# Fitting a minibinder to an aminoacyl carrier protein

A histidine projects from a helix of the aminoacyl carrier protein of Tsukamurella, offering a ring that can both form hydrogen bonds and rest against nonpolar side chains. Beside it lie a hydrophobic patch and a loop. This site is the target of a 67-residue helical minibinder.

Target sequence: MLVGGAVDEAIRSIVAAHGRLTRPIAEIAGGDDLFALGLTSHAAVNVMLAIEDRFTIEFPDASMTKNTFSTLDSLAATVRELAG

Starting binder: PDWDEVYEIAEEEAKELGLDLDEVKEKVEDIVEDFRKNSGDDDEDTFFAVLKDIIKAIREVAKEKKQ

Co-folded model of the target and the binder:
Amino acid sequence: MLVGGAVDEAIRSIVAAHGRLTRPIAEIAGGDDLFALGLTSHAAVNVMLAIEDRFTIEFPDASMTKNTFSTLDSLAATVRELAG
Amino acid sequence: PDWDEVYEIAEEEAKELGLDLDEVKEKVEDIVEDFRKNSGDDDEDTFFAVLKDIIKAIREVAKEKKQ
Repeated sequence: MLVGGAVDEAIRSIVAAHGRLTRPIAEIAGGDDLFALGLTSHAAVNVMLAIEDRFTIEFPDASMTKNTFSTLDSLAATVRELAG
Repeated sequence: PDWDEVYEIAEEEAKELGLDLDEVKEKVEDIVEDFRKNSGDDDEDTFFAVLKDIIKAIREVAKEKKQ
């Protein structure tokens, strides 16, 4: 079972590697709007696919929403729900 | 979904993997057609699902060509 902080840390690493954001990941709060910070739709799917590989999960279609990808917190919440 | 954006992203992914769009066109068109028949065009949530399927299909084509 993943510890909550470990999920948050893994998601930050993935978003830093794939998100192509305009700021370093260390400057991004969990509630900050990633699309406003430069996340494109293409990058969001790359982040999603990397998350699926990291956590051995699959996002259902119903979870593939703009709201899901909008913040680090919403990504982490979805991952905990799918992996738990 | 903005279907023009979907096709632009598919082309971008194919180019990043060293593929011509012609090599993936039929698979991309089949995926788009399937989603359009089974989903409402007004459903923005369908957009990410279709992009996921398209990117995975293009990556599979690229993987097969390396063999």

All structures and outcomes here are computed predictions, untested by experiment.

At the start, Ile9, Glu12 and Glu13 on binder helix 1 meet that histidine, His42. On binder helix 3, Phe48 nestles between the target's Ser41 and its loop residues Met64, Thr65, Lys66 and Phe69. Binder Leu51, Lys52, Ile55 and Lys56 cover the target's hydrophobic Val45, Met48 and Leu49. Each design is built on, and compared with, the best so far, called the baseline.

## The target helix around Val45 and Asn46

The predicted consequence of I9Y/L51N is greatly weakened binding. Tyr9 still touches target His42 and Asn51 still touches target Val45, but binder Glu12 and Glu13 lose their hydrogen bonds to the histidine. The bulky tyrosine may disturb its neighbors, and a polar amide probably suits valine poorly.

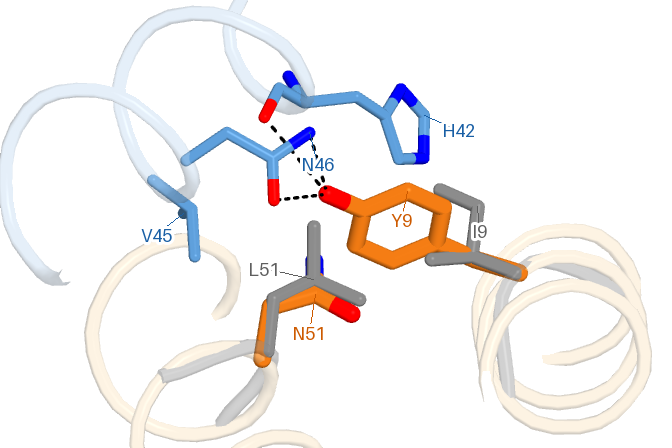
I9Y/L51N near target His42, Val45 and Asn46, with old side chains gray, new ones orange and target residues blue. Each close-up shows one of several predicted models, with close polar atoms joined by dashes; some don't hold up in repeat predictions, and the text doesn't count them.

When F48V/R59W is introduced, the modelled complex is far weaker. Phe48 previously lay against the target loop, and Arg59 hydrogen-bonded to target Asn46. The mutant cannot be placed reliably, so we can only suspect that valine is too small or tryptophan too bulky.

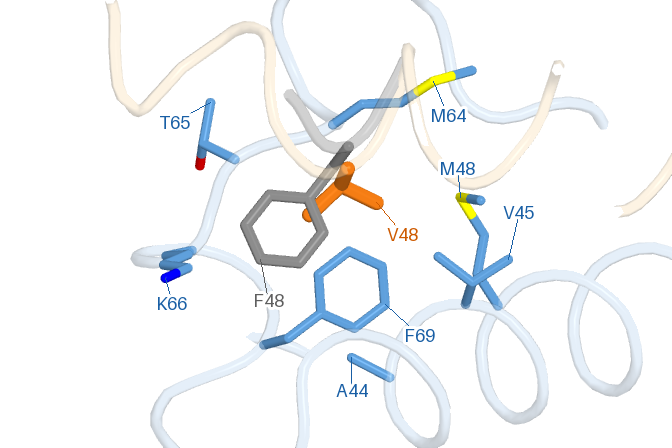
F48V with target Val45, Met64, Thr65, Lys66 and Phe69.

The binder is altered by D53E/R59Q, and its predicted grip tightens. Gln59 keeps the hydrogen bond to target Asn46, while position 53 makes no stable contact before or after. A shorter, neutral amide may partner asparagine well, but the contacts do not explain the gain. Both mutations enter the baseline.

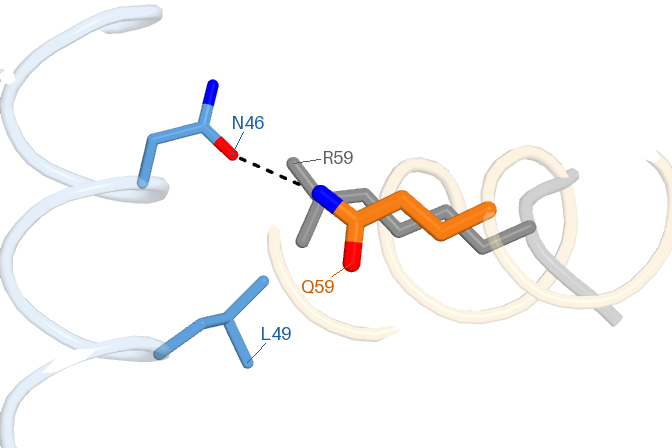
R59Q beside target Asn46 and Leu49.

## Target His42 and the neighboring patch

With E12H/Q59T, the interface is likely much worse than the baseline's. His12 only grazes target His42, where glutamate formed a hydrogen bond, and Thr59 seems too short to reach target Asn46. A baseline salt bridge between binder Glu16 and target Arg20 also disappears.

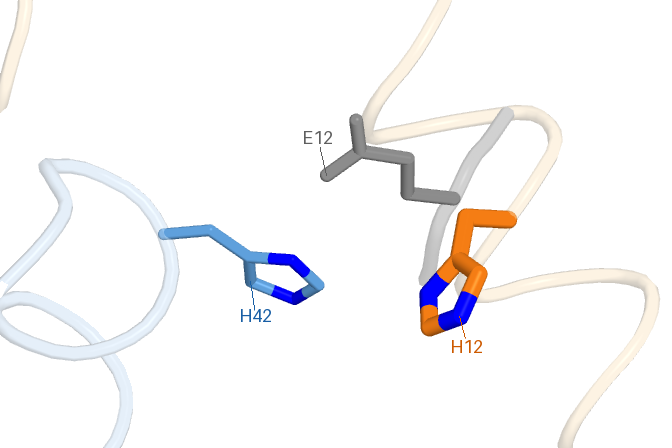
E12H beside target His42.

E5Y/E13T/K52H/I55T is predicted to reduce affinity sharply. Position 5 stays marginal, while Thr13 gives up the hydrogen bond to target His42. His52, probably uncharged, replaces lysine's salt bridge to target Glu52 with a hydrogen bond, and Thr55 brings a hydroxyl to the target's nonpolar Val45 and Leu49. Any of these could contribute.

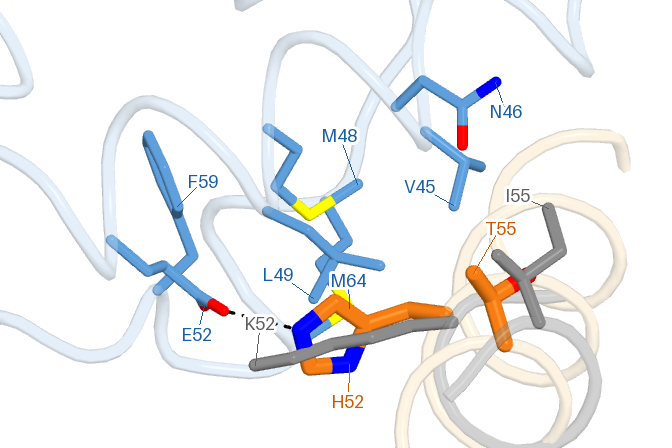
K52H/I55T with target Val45, Met48, Leu49, Glu52 and Met64.

## The target loop and the start of binder helix 3

The expected consequence of E5S/D45L/F47S/Q59T is much weaker binding. Ser47 loses phenylalanine's packing against target Ser41, Ser5 loses a faint touch there, and Leu45 skims the target loop as aspartate did. Thr59 again misses target Asn46, which makes it a suspect without isolating it.

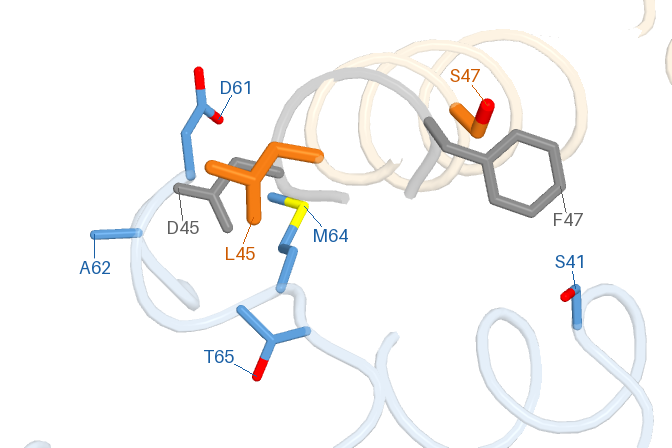
D45L/F47S near target Ser41, Asp61, Met64 and Thr65.

When G40L/D45I is introduced, the computed complex is tighter. Leu40, in a binder loop, reaches target Asp61 where glycine had no lasting contact. Ile45 settles against target Asp61 and Ala62, and binder Glu44 now lies against target Thr65 and Lys66. Added packing may help, as may removing a negative charge near Asp61. Both mutations are kept.

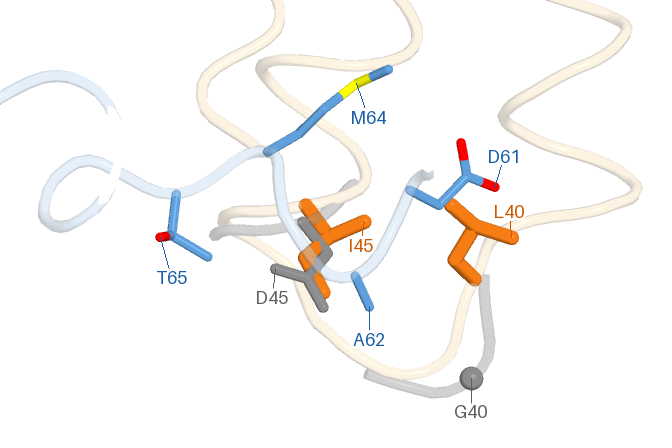
G40L/D45I beside target Asp61, Ala62, Met64 and Thr65.

## The acidic face of binder helix 1

Altering the binder by W3F/E12V loosens its predicted grip. Neither aromatic residue at position 3 holds a target contact. Val12 rests against target His42 but cannot hydrogen-bond as glutamate did, suggesting that packing alone is a poor substitute.

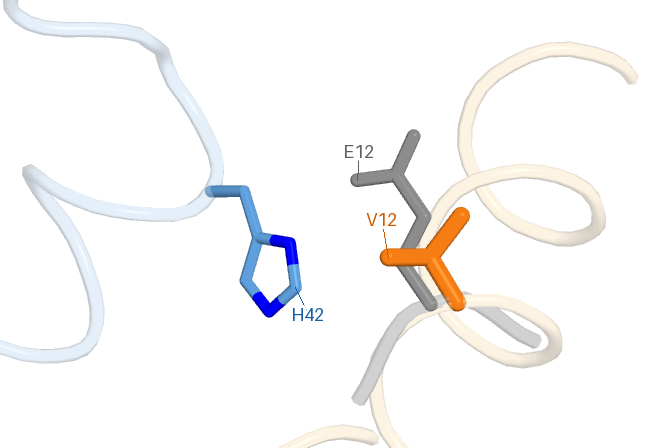
E12V beside target His42.

With E13H/E44T, the interface is likely about as good as the baseline's, and the baseline stays. His13 keeps a hydrogen bond to target His42 and packs against it, but drops glutamate's bond to target Asn46. Thr44 loses the contacts with target Thr65 and Lys66, including a backbone hydrogen bond. Either these matter little or new packing offsets them.

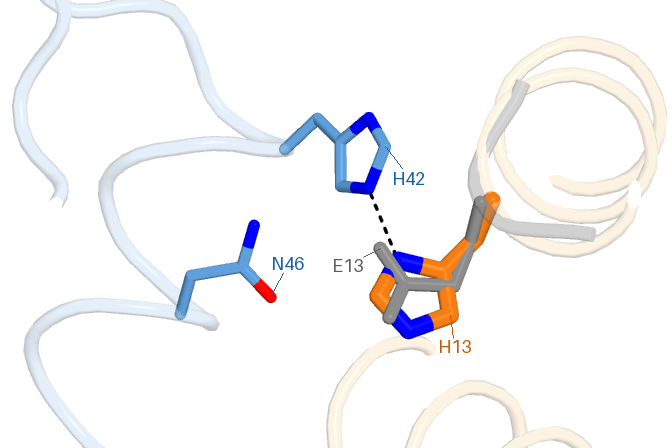
E13H with target His42 and Asn46.

Compared with the baseline, E13Y/E16Q is predicted to lower affinity greatly. Tyr13 merely brushes target His42, losing the bonds to it and to Asn46, and neutral Gln16 forfeits the salt bridge to target Arg20. Binder Glu12 also loses its bond to His42, so these polar contacts may depend on one another.

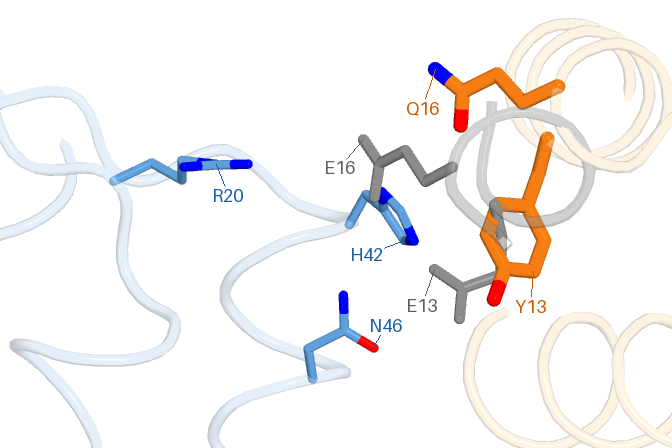
E13Y/E16Q near target Arg20, His42 and Asn46.

## The middle of binder helix 3

The predicted consequence of E29D/D41P/D43P/I55L is stronger binding. Only position 55 touches the target: isoleucine lay against target Val45 and Leu49, whereas leucine spans Val45 and His42. Binder Lys52 also gains packing against target Glu52. The prolines might stiffen the turn into helix 3, while Asp29 on helix 2 has no evident role. The credit cannot be divided, and all four join the baseline.

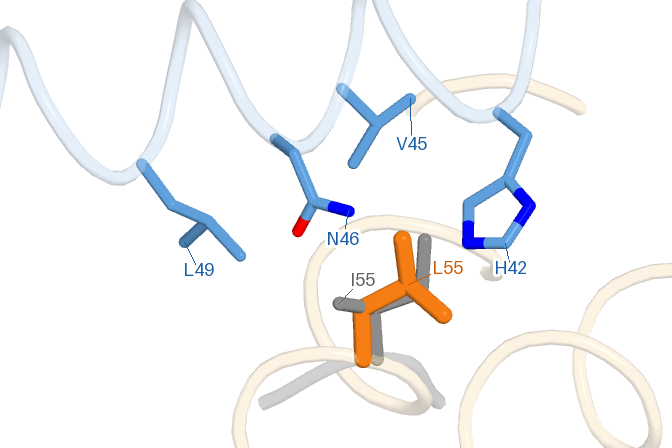
I55L among target His42, Val45, Asn46 and Leu49.

When I45L/K52F is introduced, the modelled complex is much weaker. Leu45 shifts from target Asp61 to Ala62, Met64 and Thr65. Phe52 retains lysine's packing partners but loses its salt bridges to target Glu52 and Glu58. Lysine probably fits because its hydrocarbon stem covers the patch while its charged tip reaches the acids.

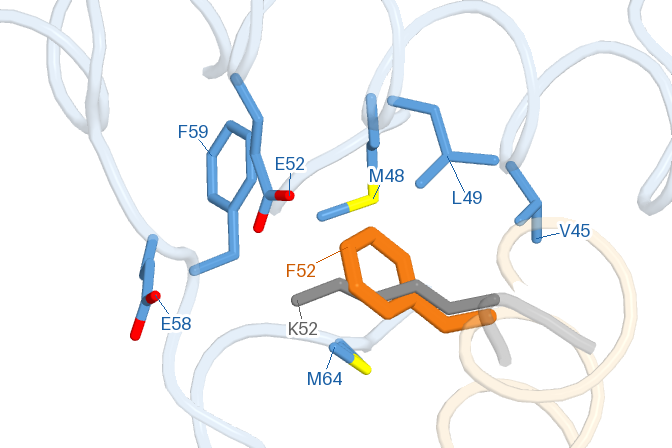
K52F with target Met48, Leu49, Glu52, Glu58 and Met64.

The binder is altered by I9K/F48Q, and its predicted grip loosens drastically. No dependable binding arrangement emerges. Ile9 had supplied nonpolar contact to target His42, and Phe48 to the hollow between target Val45 and the loop. Burying a charge or an amide in their place is plausibly costly.

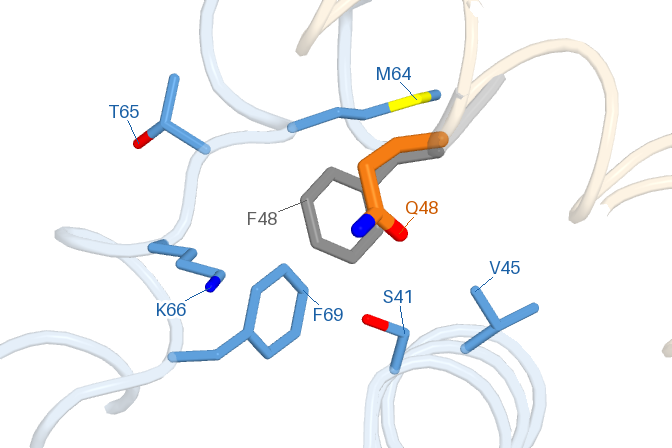
F48Q with target Ser41, Val45, Met64 and Phe69.

With I9T/F48M, the interface is likely worse than the baseline's. Thr9 still touches target His42. Met48 keeps target Val45, Met64 and Phe69 but loses Ser41, Thr65 and Lys66, suggesting that a flexible hydrophobic chain only partly replaces a broad ring.

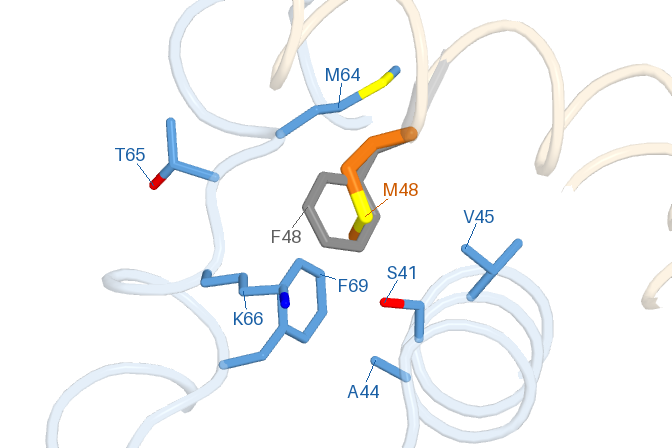
F48M among target Ser41, Val45, Met64, Thr65, Lys66 and Phe69.

## Binder helices 2 and 3

D22S/K27A is predicted to leave affinity roughly unchanged, and the baseline stands. Both positions lie on helix 2 and form no persistent target contact before or after, which probably explains the tolerance.

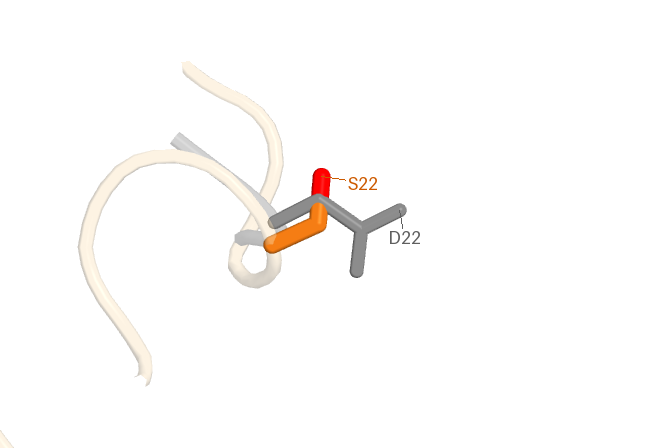
D22S on the binder, with no target residue close enough to draw.

The computed consequence of E44N/L51M is greatly weakened binding. Asn44 loses the contacts with target Thr65 and the Lys66 backbone. Met51 still meets target Val45, but binder Phe48 slips off target Ser41 and binder Leu55 off target His42. Since the Thr44 design tolerated similar loop losses, disrupted packing around Met51 is the likelier cause, though it is not tested alone.

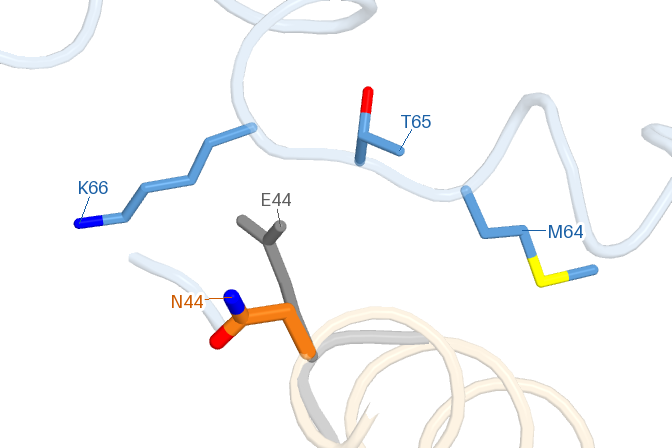
E44N near target Met64, Thr65 and Lys66.

## The whole interface

The best design carries E29D/G40L/D41P/D43P/D45I/D53E/I55L/R59Q. Its interface is modelled with confidence, and it is predicted to bind far better than the starting binder.

Final sequence: PDWDEVYEIAEEEAKELGLDLDEVKEKVDDIVEDFRKNSLPDPEITFFAVLKEILKAIQEVAKEKKQ

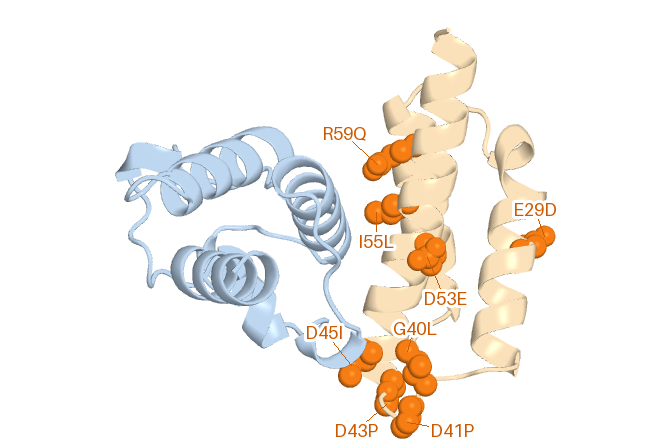
The final complex, with the target pale blue, the binder pale orange and side chains that differ from the start as orange spheres.

The predictions favor a hydrophobic center on binder helix 3: aromatic Phe48 against the target loop, Phe47 beside target Ser41, and leucines at 51 and 55 over target Val45. They favor Lys52 for combining packing with salt bridges, and Ile45, introduced with Leu40, near target Asp61.

Around that center, they favor binder Ile9 and Glu12 at target His42, a hydrogen-bonding glutamate or histidine at binder position 13, Glu16 opposite target Arg20, and Gln59 reaching target Asn46. Because the mutations come in groups, these individual preferences remain inferences. The changes to avoid are those that shrink the binder's Phe48, put polar groups at its hydrophobic positions, remove the charge of its Lys52, or break its hydrogen bonds to the target's His42.